Client: The target is a DUF7674 domain-containing protein from Chitinophaga: MLPDSKISLLLGQQIQGLAVAMEQHNGRGKVSKVIHSFADYTSQMIRLGKTAEVKRCFTMAAVLYHNGSALLKNAIESVYVYALSPMLQCHTKNLLPATLRRIRTHHLQTAGV

The starting minibinder is: DDERAELKELRKIILKYLRDKIRKIKRALRSGGGDSEIKPELREMIEELKDMLEFIQESREDQDDADQ

The two are predicted to dock like this:
């Protein structure tokens, strides 16, 4: 299980475009704030049409979800997937790994959107 | 340096979990006998988990293979 205090380090190293933002958290940021920064970056990549980077971000989010604490899993569900779900279109929906797709489907069923 | 060692440990944790999960799913595919409707979903999960493995391993190799 990944320690919560090291998520920013891992994200900044695995996703080079996040390195600066993750360094600003400097290991003292709450998991929800770290994941919010991750969601903001992914959102920016979607708007810019950076499909390969979006796929990398989604893959990393799935890695965190599978390996994270209950707190991190909740942040991926409630912050990351929730924030990105409304901006997904047909071609970006296909980039979601099954892990994240199931979470998104659950949100759509329960949120009454 | 402490960060490098820590990243190596974090990646080990991830790789171990992903490999274990792939093993469990492969075992379920063998037990299913080939008639299960869930076999395509299980194969998709294996492919997804392999993509995650490659992503994590690729980051290590990129750091080691700076001559690319």

Consultant: Every structure and binding effect here is a computed estimate, untested by experiment.

Client: Is predicted binding gained or reduced with valine in place of the binder's Gln63?

Consultant: Neither; it's unchanged. This position on the second helix has no lasting hold on the target with either side chain, so the parent stays.

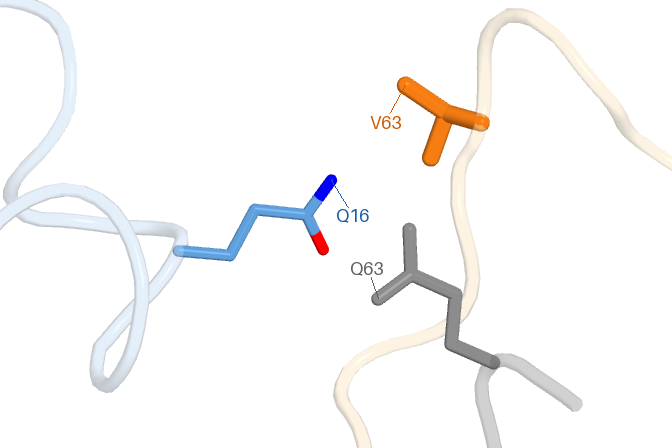
Valine in place of Gln63 near target Gln16, with the old binder laid onto the new pose: old side chain gray, new one orange, target residues blue. Only one of the repeated predictions is pictured each time, with dashes for its possible hydrogen bonds; the text follows the consensus of the predictions, so the two can differ.

Client: What is the modeled consequence of valine in place of Ile13?

Consultant: None. On the first helix, Ile13 rests against the target's Met1, while the shorter valine only grazes target Met1 and Asn67. That contact seems to contribute little.

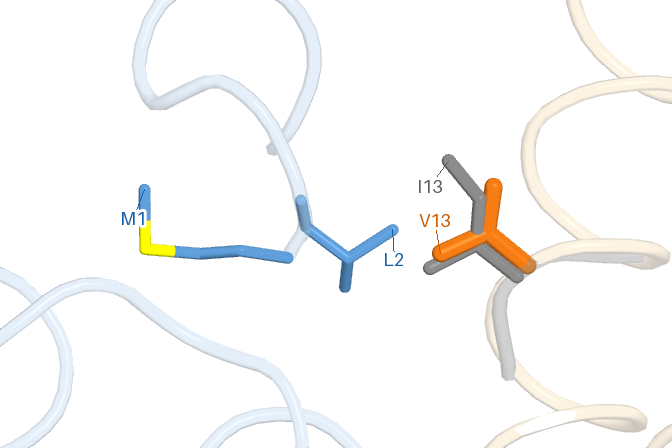
Valine in place of Ile13, with target Met1 and Leu2.

Client: Would alanine in place of Ser31 make the binder better?

Consultant: Probably not; the prediction looks unchanged. Neither residue engages the target from this spot on the first helix, so removing the hydroxyl costs no interface bond.

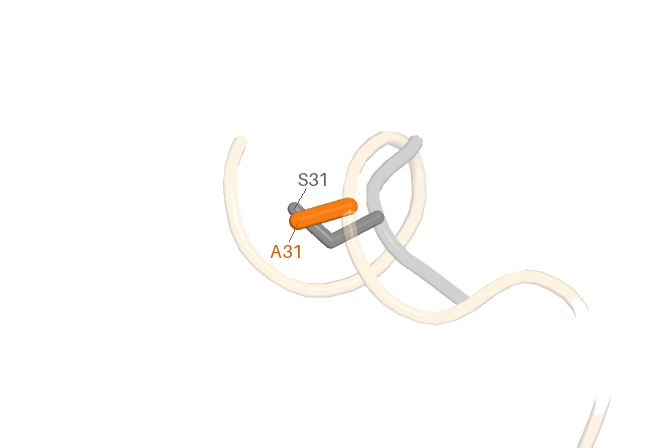
Alanine in place of Ser31, with no target residue close enough to draw.

Client: Is the mutant with leucine in place of Phe55 predicted to be better, worse or tied?

Consultant: Tied. From the second helix, Phe55 lies against the target's Gln14, Arg56, Thr59 and Met60. Leucine keeps only Thr59 and Met60, which suggests that covering those with a hydrophobic group is enough. The parent keeps phenylalanine.

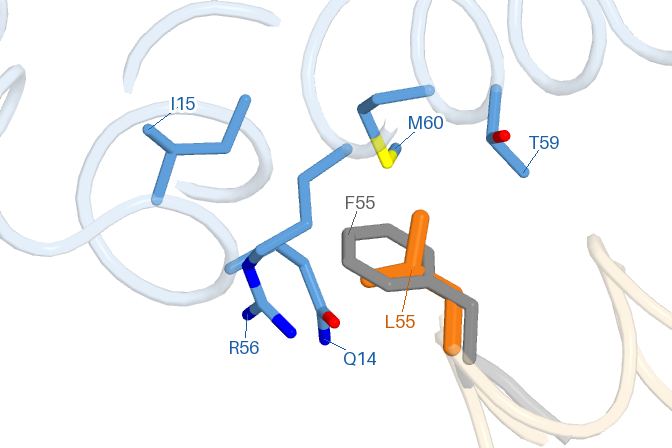
Leucine in place of Phe55, with target Gln14, Ile15, Arg56, Thr59 and Met60.

Client: Does modeled binding rise or fall with serine in place of Glu48?

Consultant: It falls sharply. Glu48, on the second helix, sits against the target's Pro97 and Ala98 and hydrogen-bonds to the backbone of Ala98 and Thr99, as well as to the Thr99 side chain. A carboxylate suits the exposed backbone NH groups at the start of a helix, and serine is probably too short to substitute. The mutant has no reliably predicted placement, so its own contacts are unknown.

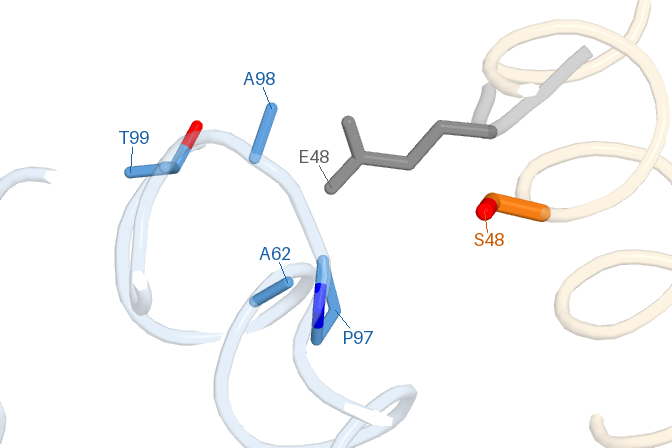
Serine in place of Glu48, with target Ala62, Pro97, Ala98 and Thr99.

Client: Give me a verdict on the predicted effect of isoleucine in place of Glu6.

Consultant: Decline. The binder's Glu6, on the first helix, lies alongside the target's Lys6 and forms a salt bridge with it. Isoleucine cannot pair with that charge, a likely cause, though the mutant's position on the target is too uncertain to say more.

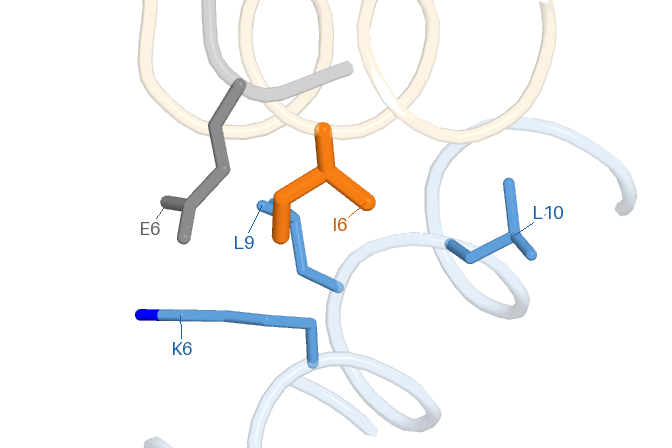
Isoleucine in place of Glu6, laid onto the parent's pose, with target Lys6, Leu9 and Leu10.

Client: Would asparagine in place of Tyr17 improve the binder?

Consultant: Probably, yes, going by the prediction. Tyr17, on the first helix, leans on the target's His66 and Asn67. Asparagine stays against Asn67 and adds hydrogen bonds to it and to the His66 backbone. A compact amide apparently suits this polar patch better than a large ring. This mutant becomes the parent.

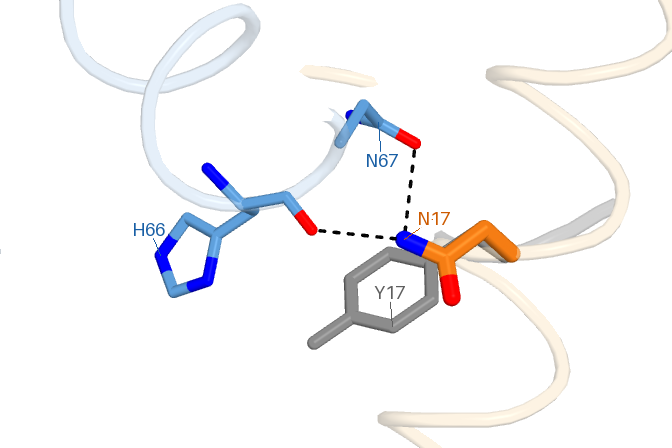
Asparagine in place of Tyr17, with target His66 and Asn67.

Client: How would you tag the prediction for methionine in place of Ile13: better, worse or tie?

Consultant: Tie. Methionine meets the target's Met1 just as isoleucine does. Together with the valine result, this suggests a position tolerant of different hydrophobic shapes.

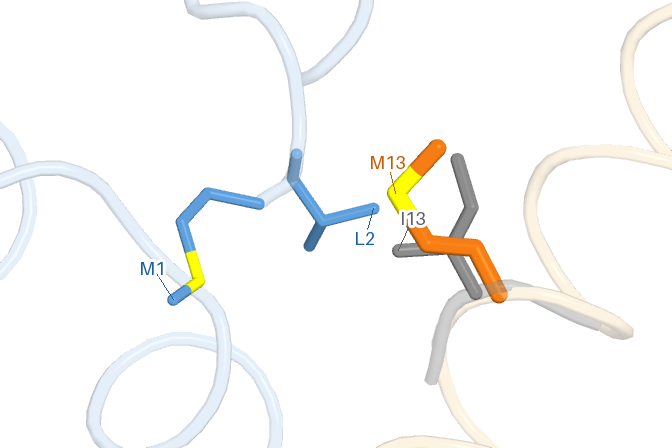
Methionine in place of Ile13, with target Met1 and Leu2.

Client: Is computed binding gained or reduced with alanine in place of Leu7?

Consultant: Neither. Leu7, on the first helix, covers the target's Leu9, Leu10 and Gln13, while alanine reaches only Gln13. Binder Leu49 also loses touch with target His66. However, the binder's Leu10 now meets the target's Leu10, which may compensate. Leu7 stays.

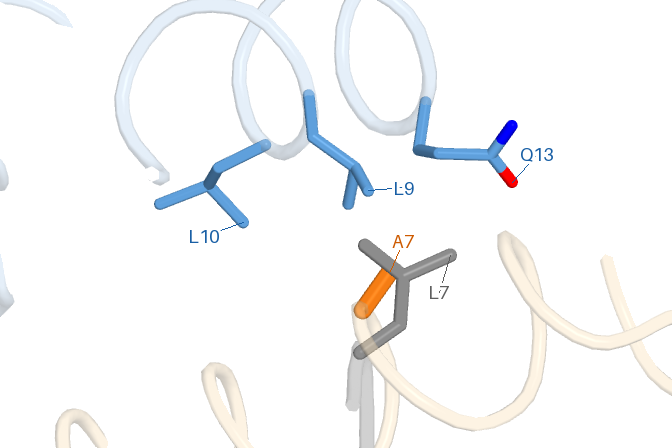
Alanine in place of Leu7, with target Leu9, Leu10 and Gln13.

Client: What verdict describes the expected effect of phenylalanine in place of Glu48?

Consultant: Decline. In this parent, Glu48 rests against the target's Pro97 and Ala98. The ring keeps Pro97 but trades Ala98 for Ala62, and binder Leu49 parts from target His66. Since serine also fares worse, I infer that this site favors glutamate's combination of reach and polarity.

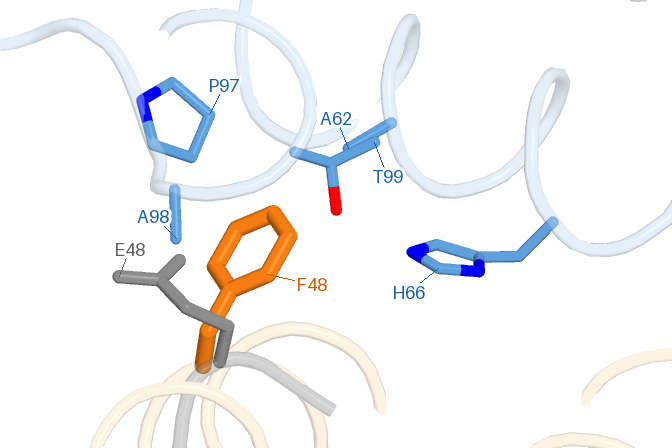
Phenylalanine in place of Glu48, with target Ala62, His66, Pro97, Ala98 and Thr99.

Client: Would methionine in place of Glu44 make a better binder?

Consultant: Probably not; modeled binding looks unchanged. Glu44, on the second helix, touches the target's Ala98 and forms a salt bridge with Arg101. Methionine keeps only the Ala98 contact. The bridge seems dispensable, perhaps because water competes for exposed charges.

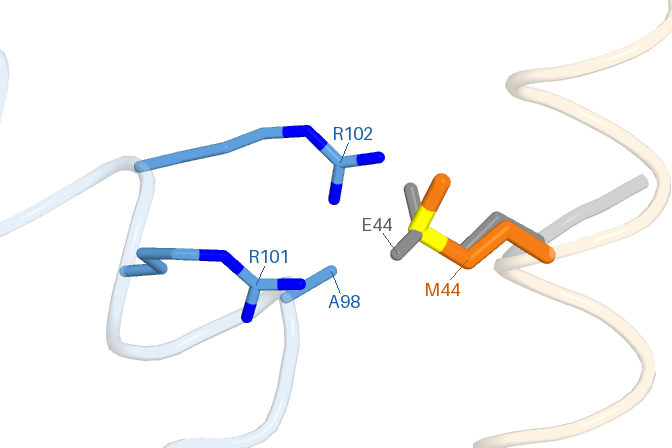
Methionine in place of Glu44, with target Ala98, Arg101 and Arg102.

Client: Better, worse or tie: what is predicted for asparagine in place of Met52?

Consultant: Better. From the second helix, Met52 spans the target's Ala62, Val63 and His66, whereas asparagine touches only Val63. Binder Glu48 gives up its packing against target Ala98 but gains a hydrogen bond to His66, and binder Glu44 gains a salt bridge to target Arg102. The smaller side chain may leave room for those polar pairings. This mutant is the new parent.

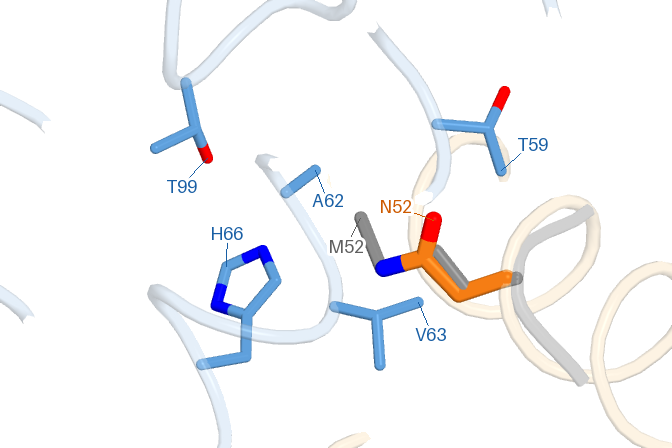
Asparagine in place of Met52, with target Thr59, Ala62, Val63, His66 and Thr99.

Client: Is binding expected to strengthen or weaken with isoleucine in place of Leu49?

Consultant: Weaken. Leu49, on the second helix, sits against the target's His66, which isoleucine merely brushes. The two are the same size, but isoleucine branches nearer the backbone and probably fits the histidine less well. Leucine stays.

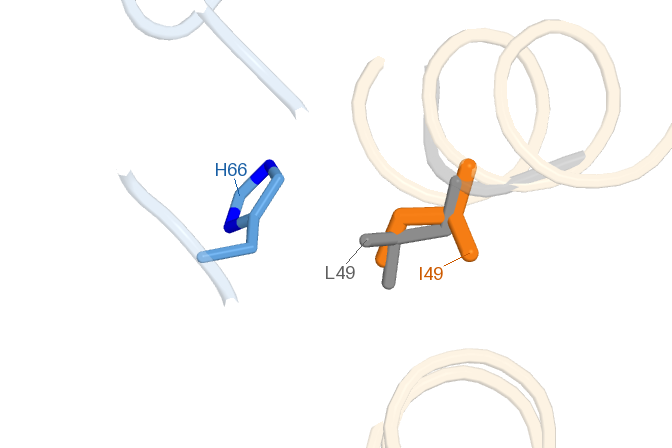
Isoleucine in place of Leu49, with target His66.

Client: What is the computed consequence of arginine in place of Glu41?

Consultant: None. Neither side chain at this second-helix position holds on to the target. Binder Glu44 loses its salt bridge to target Arg102 without apparent cost, so that bridge also seems optional.

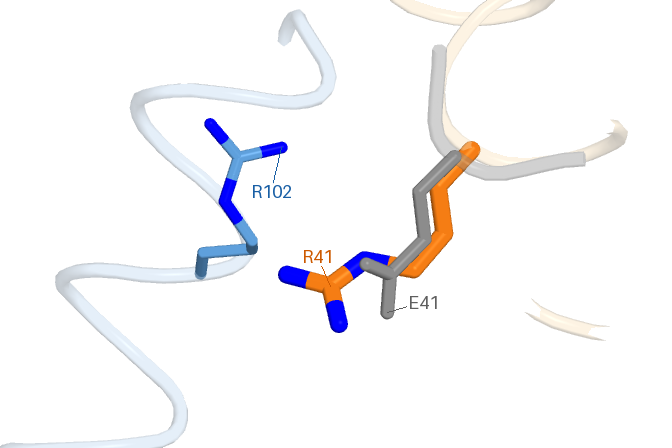
Arginine in place of Glu41, with target Arg102.

Client: Would asparagine in place of Ser59 help?

Consultant: Probably not; the prediction is about level. Ser59, on the second helix, hydrogen-bonds to the target's Gln14. Asparagine does too, while also nestling against it and bonding to its backbone. But binder Arg11 loses its own hydrogen bond to Gln14, so the changes may cancel.

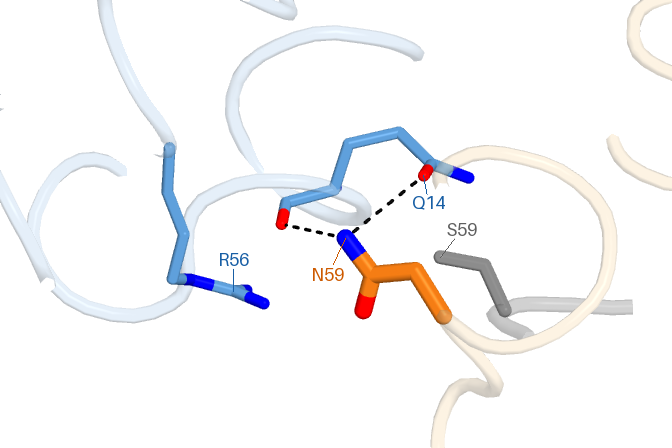
Asparagine in place of Ser59, with target Gln14 and Arg56.

Client: Which tag fits the prediction for leucine in place of Arg60: better, worse or tie?

Consultant: Better. Neither residue makes sustained contact with the target from this part of the second helix. Elsewhere, binder Ile56 comes against target Gln14, while binder Glu3, Glu6 and Leu7 all leave target Leu9. The binder may sit a little differently, but the contacts don't clearly explain the gain. This mutant becomes the parent.

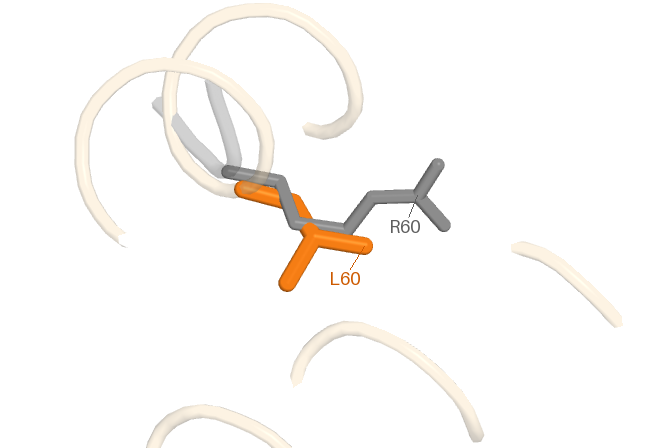
Leucine in place of Arg60, with no target residue close enough to draw.

Client: Is predicted binding gained or reduced with valine in place of the binder's Leu10?

Consultant: Reduced. This first-helix leucine fits against the target's Leu2, Pro3 and Lys6, while valine only skims these and target Leu10. Binder Ile14 also loses target Leu2 and Leu10, and binder Ile56 loses target Gln14. Binder Leu7 regains target Leu9, and binder Arg11 picks up target Leu10 and a hydrogen bond to Gln13, but that apparently falls short. Leucine's length probably keeps this hydrophobic cluster snug, and it stays.

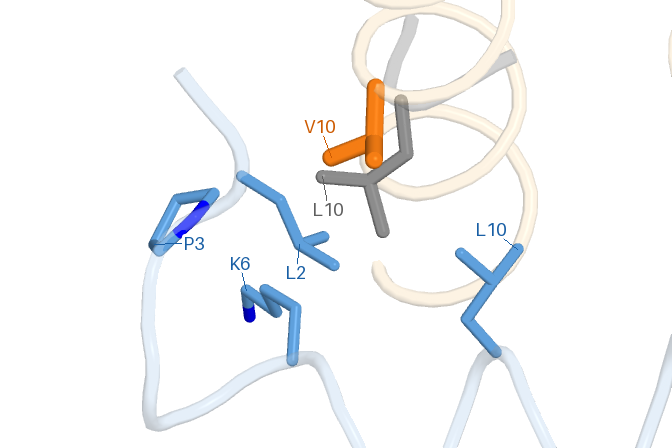
Valine in place of binder Leu10, with target Leu2, Pro3, Lys6 and Leu10.

Client: What verdict sums up the modeled effect of glutamate in place of Asp51?

Consultant: None. Both acids only graze the target's Thr59 from the second helix, so the extra length adds no firm contact and the parent stays.

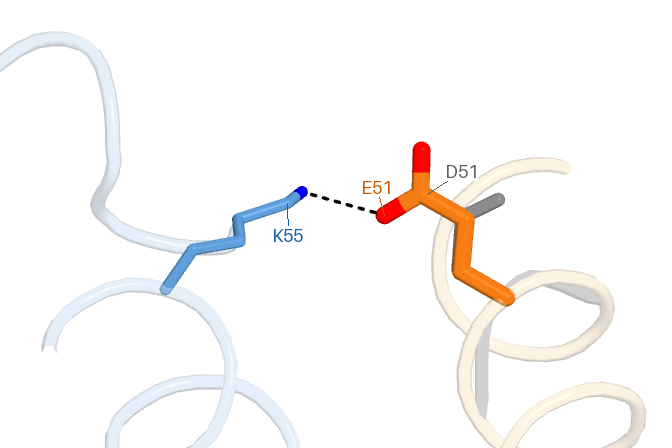
Glutamate in place of Asp51, with target Lys55.

Client: Which design comes out best overall?

Consultant: The one with asparagine in place of Tyr17, asparagine in place of Met52 and leucine in place of Arg60. Its predicted binding is far better than the starting design's, and its interface is modeled with confidence.

Its sequence is: DDERAELKELRKIILKNLRDKIRKIKRALRSGGGDSEIKPELREMIEELKDNLEFIQESLEDQDDADQ

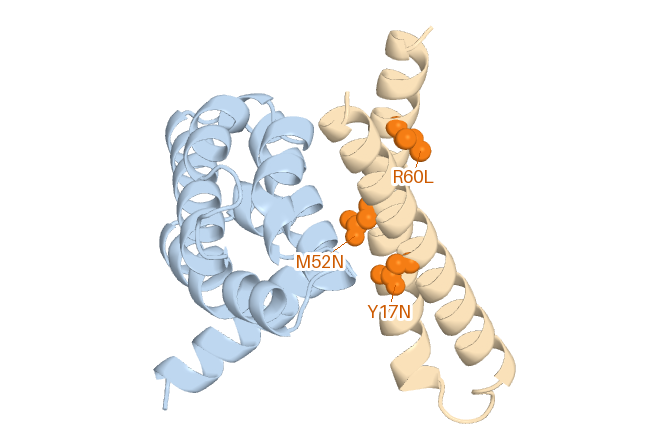
The final complex, with the target pale blue, the binder pale orange and the side chains that differ from the start as orange spheres.

Client: What does this target want from a binder?

Consultant: The predictions favor hydrophobic packing supported by well-placed polar groups. On the binder's first helix, that means Leu10 against target Leu2, Pro3 and Lys6, an acid at position 6 for target Lys6, and a small amide at 17 for target His66 and Asn67. Binder Ile14 and Ile56 add packing around target Val63, though neither is mutated here.

On the second helix, they favor Glu48 bonding to target His66, Ala98 and Thr99, Leu49 against His66, and a compact asparagine at 52 beside Val63. Position 55 accepts phenylalanine or leucine over target Thr59 and Met60, and 59 accepts serine or asparagine for target Gln14. Leucine is preferred to arginine at 60, for unclear reasons.

Binder positions 7, 13, 31, 41, 44, 51 and 63 tolerate the mutations tried. The predictions argue against replacing Glu48 with something short or aromatic, making Glu6 hydrophobic, or swapping Leu10 or Leu49 for side chains that branch close to the backbone.